The target is acyloxyacyl hydrolase from Limisphaerales.

Target sequence: MPALAGPDEPWNLQPTLAGWHASLAINQRGRDMGAGEAFAWWRLPWTWTRPSGWAIEPHLAAGLGWLGGRGETAGTFRLGPAFSVRPPESPFWIELGISPTLLTRHTFGGLNLGINFQFTSYAGMNWDVTRHLGLGYRFEHMSNASLSSHNPGLNSHTFTIYYRF

Starting nanobody, numbered sequentially along the chain: EVQLVESGGGVVQPGGSLRLSCVASRITDDDLYIAWYRQTPGNQRDWLATIIDEHYIRYADSVKGRFTVSRDNAKNTVYLQMNSLRPEDTALYYCRDIIEDYWGQGTLVTVSS

Predicted structure:
Amino acid sequence: MPALAGPDEPWNLQPTLAGWHASLAINQRGRDMGAGEAFAWWRLPWTWTRPSGWAIEPHLAAGLGWLGGRGETAGTFRLGPAFSVRPPESPFWIELGISPTLLTRHTFGGLNLGINFQFTSYAGMNWDVTRHLGLGYRFEHMSNASLSSHNPGLNSHTFTIYYRF
Amino acid sequence: EVQLVESGGGVVQPGGSLRLSCVASRITDDDLYIAWYRQTPGNQRDWLATIIDEHYIRYADSVKGRFTVSRDNAKNTVYLQMNSLRPEDTALYYCRDIIEDYWGQGTLVTVSS
């Protein structure tokens, strides 16, 4: 059995972060599309640090919400790896991630996302405003990675409010 | 407003140990985002360690394995335990609240025979 870097303690099932995302589509095909979701992050047992003190921490991120526009709405669920990239001495930190994403529908008026299964990738910045409350922004790209021949994609500005446990 | 007061500095022989304290006078709240730094004359402050919570504790490579950060929330205190001290550890040591960007006054550590 390969030796993985385990946690200093057993897996902690309490989330590290939880909160809300709100998104507005910015690409022409996605005009009038918006989204909202409740989300949580759980810290995974690995941490990578540099001599400078910068650290990368992987998490499992999950979100449940909606995608709507053009008179139609889909439920959304996503689950995937997320990474915090944190400097040693700043309340600002970077997030990166990619989540397999499931939609309950993939058509919205004339917009067709191809299939219900998508991948949402993102990069953003977060600000720990207090010891528990934070705000963030991220750019998101959602597409089906050419699993369907019809893959227009959806790009969004996403804004975050989160609580750190 | 939170004020931070460092203490525990002093003179110690090489190989010795000291424990520094960073005491916060709180306006509110449970957890402090505390980082420790040190400064020698003519140089910028060097980052040593950060504690956010019990799961986020980070150390600079120069002190990893010799220094340990811990917290006692009941006393609003963060500690820096310094072991196996060397003459190059001689410096003025500061704690900093990363969220509010408050610094303490510093406490002097001298490692000398």

All binding outcomes here are computed from predicted structures, and nothing is measured.

The first variant makes R58K in the binder's CDR2, where Arg58 lies against target Thr49 and Ala55 and forms a salt bridge with Glu57. Under R58K, the interface is predicted to become much weaker. No reliable binding pose emerges. Lysine keeps the charge, so arginine's reach or its flat guanidinium group probably matters.

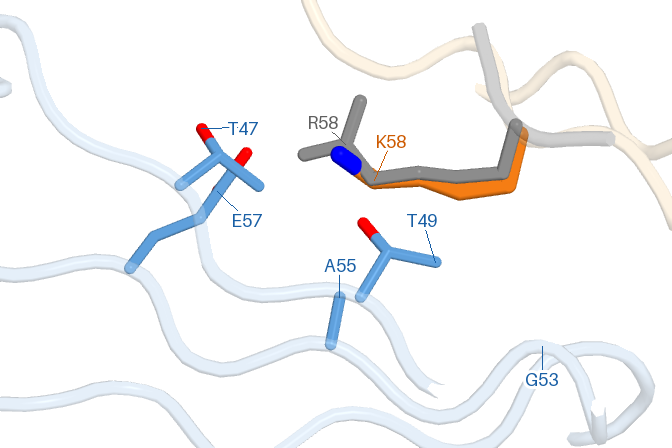
R58K, with the old side chain gray, the new one orange, and target residues including Thr49, Ala55 and Glu57 blue. Here and below, any dashes link polar atoms that lie close in one sampled model; the discussion ignores those that don't recur across predictions.

L32D and Y33R alter CDR1, where Leu32 grazes target Arg131 and Tyr33 hydrogen-bonds to target Arg164. Relative to the parent, still the starting design, this variant is predicted to bind far worse. Its placement is uncertain. Arg33 may be repelled by the target's arginines, although Asp32 could also be responsible.

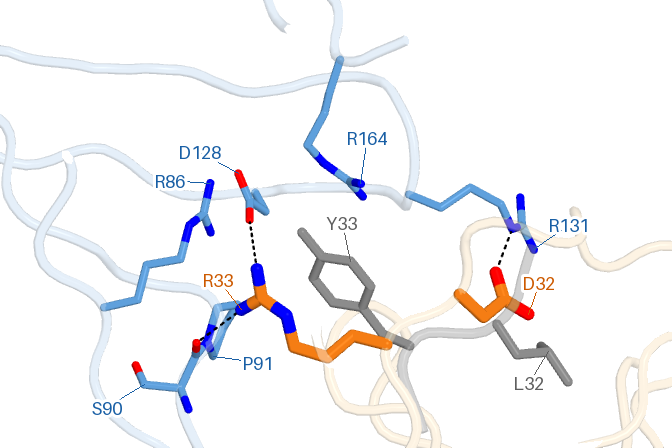
Y33R and L32D near target Asp128, Arg131 and Arg164.

D31Y, T50F and Y56Q come together. Asp31 hydrogen-bonds through its backbone to target Arg131, Thr50 bonds to the backbone of target Pro88, and Tyr56 rests on target Glu57 and Arg86. Placed in the parent, these mutations shift predicted binding very unfavorably. No dependable complex results. Lost hydrogen bonding at 50 or aromatic packing at 56 could contribute.

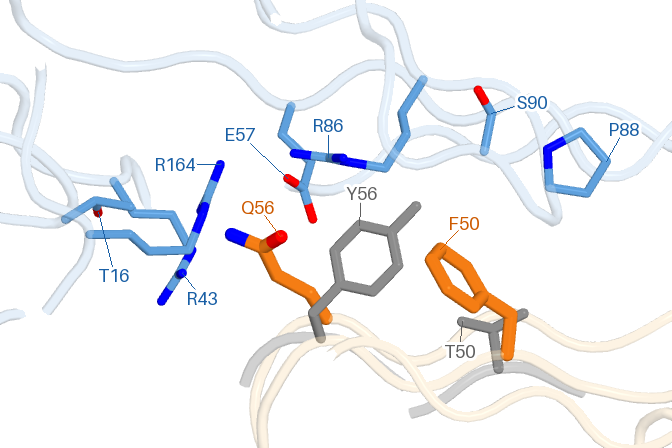
Y56Q and T50F near target Glu57, Arg86 and Pro88.

L32H and Y56F replace the leucine beside target Arg131 and the tyrosine on target Glu57 and Arg86. Where both are made, predicted affinity climbs, and this variant becomes the parent. The new residues keep the old contacts, while binder Arg96 loses its hydrogen bond to the backbone of target Glu89. The hydroxyl at 56 seems dispensable, but the contacts do not explain the gain.

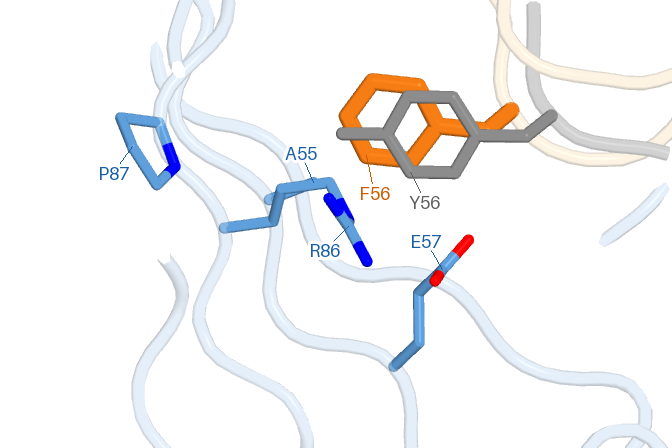
Y56F beside target Glu57 and Arg86.

I52R replaces a CDR2 isoleucine that leans on target Arg86. The variant's modelled binding parallels that of the parent, which is retained. Arg52 touches target Arg164, close to its positive charge and that of Arg86. Binder Tyr33 loses its bond to Arg164, while binder Asp29 gains a salt bridge with target Arg131, so gains and losses may cancel.

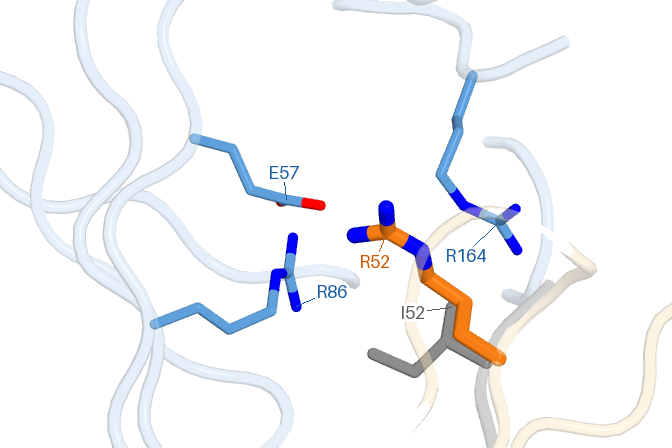
I52R with target Glu57, Arg86 and Arg164.

I52V shortens the same side chain next to target Arg86. This variant's computed affinity sinks below the parent's. Val52 makes no lasting contact, and binder Thr50 stops packing against target Pro88, suggesting that valine is too short here.

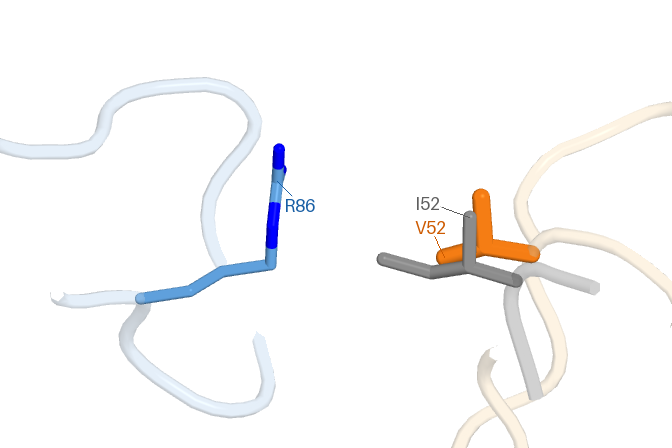
I52V beside target Arg86.

E100N changes a CDR3 glutamate that only brushes target Arg131. Under E100N, the interface is expected to become stronger, and the mutation is carried forward. Asn100 has no consistent partner, and binder Tyr33 loses its hydrogen bond to target Arg164. These contacts leave the improvement unexplained.

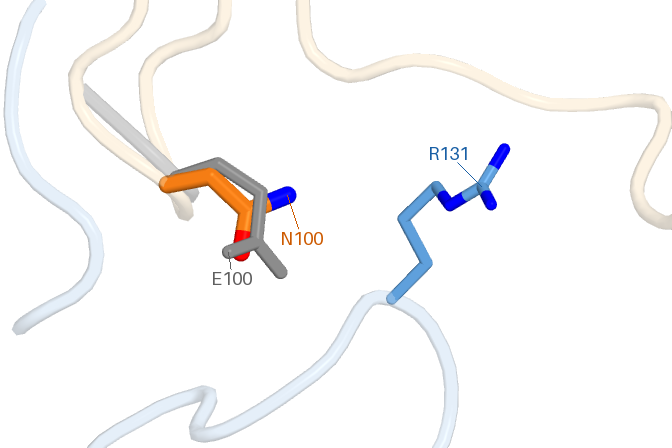
E100N near target Arg131.

D31V replaces the aspartate whose backbone bonds to target Arg131. Relative to the parent, the D31V variant is predicted to bind better, and the mutation is kept. Val31 has no stable contact, but binder Arg96 regains its bond to the backbone of target Glu89. The benefit may be indirect, arising from how the binder sits.

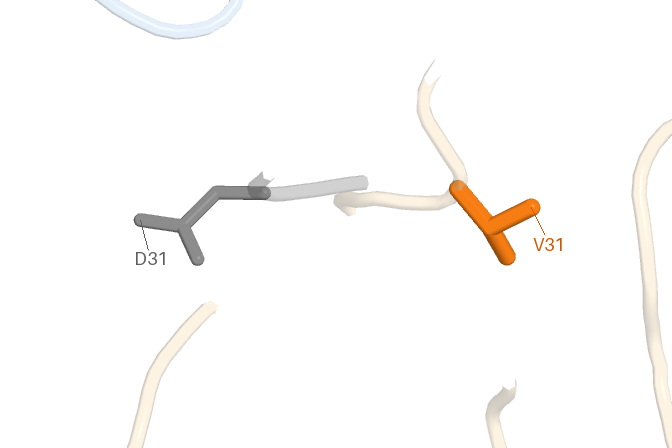
D31V, with the old binder laid onto the new pose and no target residue close enough to draw.

The next variant combines Y33S, H55N and F56Y. In the current parent's model, Tyr33 hydrogen-bonds to target Asp128 and Arg164, His55 bonds to target Glu9 and touches Arg43, and Phe56 lies on target Ala55 and Arg86. Together, the mutations shift computed binding sharply for the worse. The binder cannot be placed reliably. Since earlier designs accommodate Tyr56, the smaller residues at 33 and 55 are the likelier cause.

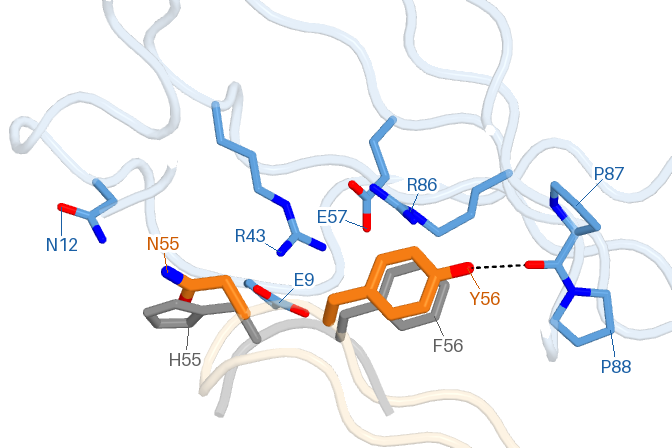
F56Y and H55N near target Glu9, Arg43 and Arg86.

D29F, Y33E and I52R change Asp29, which has no regular partner, Tyr33, bonded to target Asp128 and Arg164, and Ile52, against target Arg86. Where these are made, predicted affinity is roughly preserved, and the parent stays. Phe29 finds no steady contact. Glu33 forms a salt bridge with target Arg164 but approaches the negative Asp128. Arg52 bonds to the backbones of target Pro87 and Ser90 but approaches the positive Arg86. Repulsion may offset the attractions.

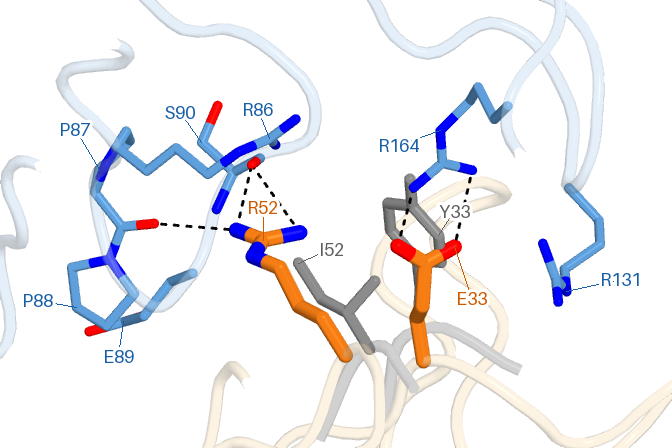
I52R and Y33E near target Arg86, Pro87, Ser90 and Arg164.

Y33E and I52R now accompany H32L, which removes a histidine hydrogen-bonded to target Arg131. This variant's predicted binding outperforms the parent's, and all three mutations are carried forward. Leu32 makes no persistent contact, but Glu33 forms salt bridges with target Arg131 and Arg164. Arg52, though near target Arg86 and Arg164, pairs with Asp128 and bonds to the Ser90 backbone. Elsewhere, binder Asp30 bonds to target His132, binder Val31 meets target Arg131, and binder Arg96 forms a salt bridge with target Glu89. Better charge pairing plausibly helps, though comparison with the previous variant suggests that it depends on position 29, 32 or both.

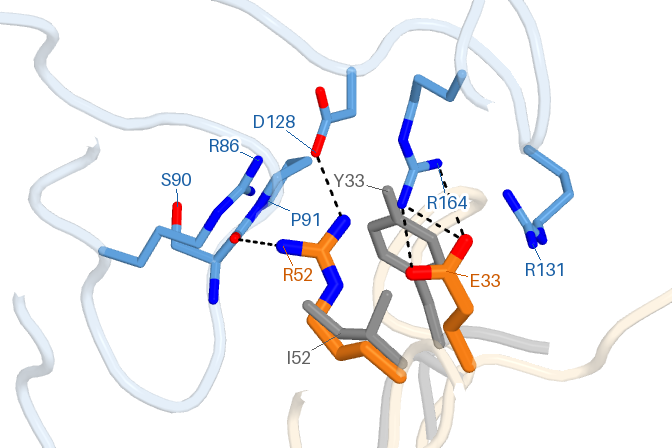
I52R and Y33E near target Ser90, Asp128, Arg131 and Arg164.

V31R replaces the valine now resting on target Arg131. The variant's affinity is expected to fall below the parent's. Arg31 keeps that contact and bonds to the backbone of target Phe165, and binder Asp53 pairs with target Arg43. However, binder Glu33 and Asp30 lose their links to target Arg131 and His132, respectively. A positive charge beside Arg131 likely disrupts this network.

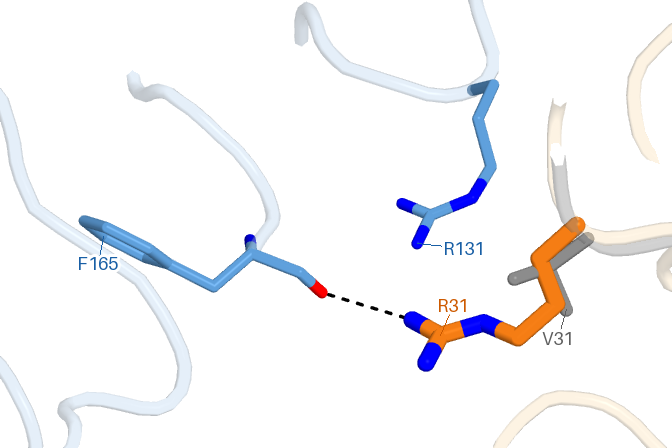
V31R with target Arg131 and Phe165.

I98W enlarges a CDR3 residue nestled against target Glu89, Ser90 and Pro91. Under I98W, the modelled interface becomes far weaker. Trp98 touches the same residues, but the binder shifts and its His55 leaves target Arg43. The indole is probably too bulky for the original fit.

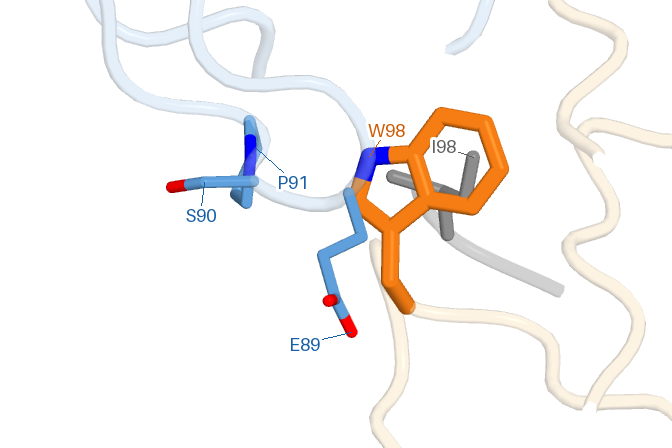
I98W against target Glu89, Ser90 and Pro91.

D30N and I99L alter the aspartate bonded to target His132 and the isoleucine touching target Thr130. Relative to the parent, this variant is expected to bind much worse. No trustworthy pose is found. Charge at 30 or side-chain branching at 99 may matter, but their effects cannot be separated.

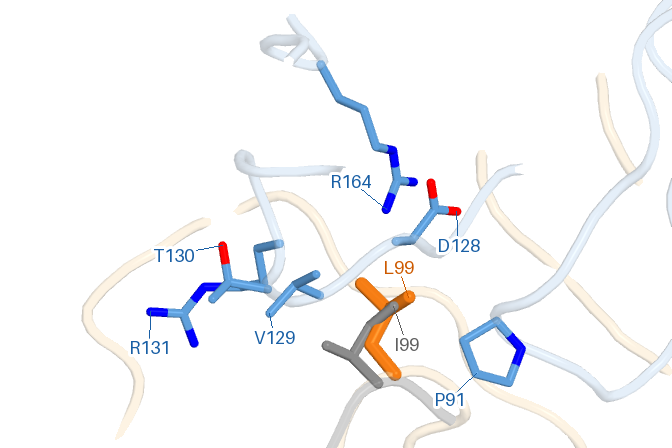
I99L near target Asp128, Thr130 and Arg131.

D30E and I98Q change the binder's contacts with target His132 and with Glu89 through Pro91, respectively. Placed in the parent, they shift predicted binding very unfavorably. The complex is poorly defined. Polar glutamine may pack less well than isoleucine, or the longer glutamate may miss His132.

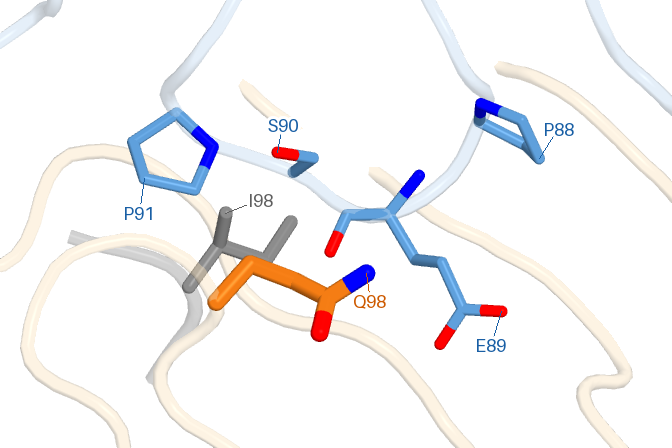
I98Q laid onto the earlier design's pose, beside target Pro88 through Pro91.

I99F puts an aromatic ring in place of the isoleucine on target Thr130. With this mutation, predicted affinity drops steeply, and the parent stands. No convincing pose remains. Both residues are hydrophobic, so size or shape is the likely problem.

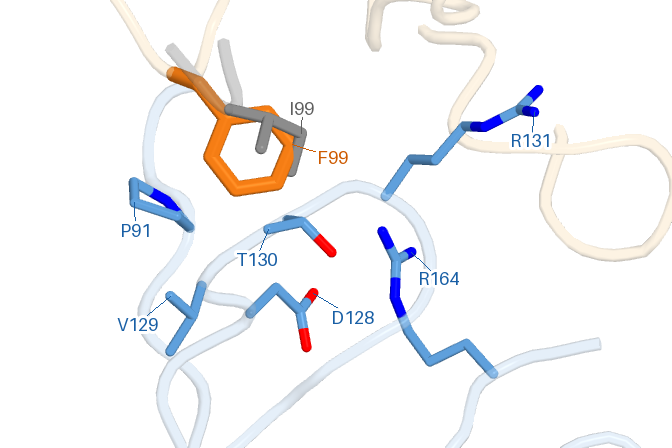
I99F near target Pro91, Asp128 and Thr130.

The best design carries D31V, Y33E, I52R, Y56F and E100N, with position 32 restored to leucine. Its interface is confidently modelled, and it is predicted to bind far better than the starting nanobody.

Final sequence: EVQLVESGGGVVQPGGSLRLSCVASRITDDVLEIAWYRQTPGNQRDWLATIRDEHFIRYADSVKGRFTVSRDNAKNTVYLQMNSLRPEDTALYYCRDIINDYWGQGTLVTVSS

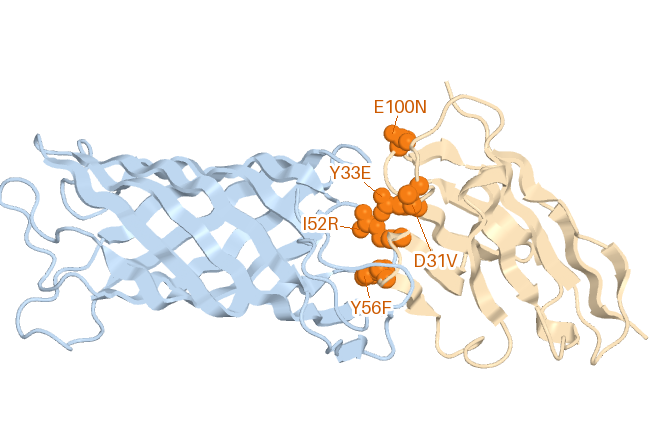
The final complex, with the target pale blue, the binder pale orange and side chains that differ from the start as orange spheres.

Against this target, the predictions favor well-placed complementary charges. Binder Arg58 pairs with target Glu57, and lysine is a poor substitute. Binder Glu33 faces target Arg131 and Arg164, while binder Arg52 reaches target Asp128, a combination favored alongside Asp29 and Leu32 in CDR1. Nearby, the models favor an uncharged Val31 against target Arg131 and retain Asp30 beside target His132.

The target loop from Pro88 to Pro91 is held by binder Tyr37, Trp47, Thr50, Arg96 and Ile98, although positions 37, 47 and 96 are untested. The predictions favor keeping isoleucine at 98 and 99 and an aromatic ring at 56 against target Arg86. They disfavor bulky aromatics at 98 or 99, arginine at 31, and shortening residue 52 to valine.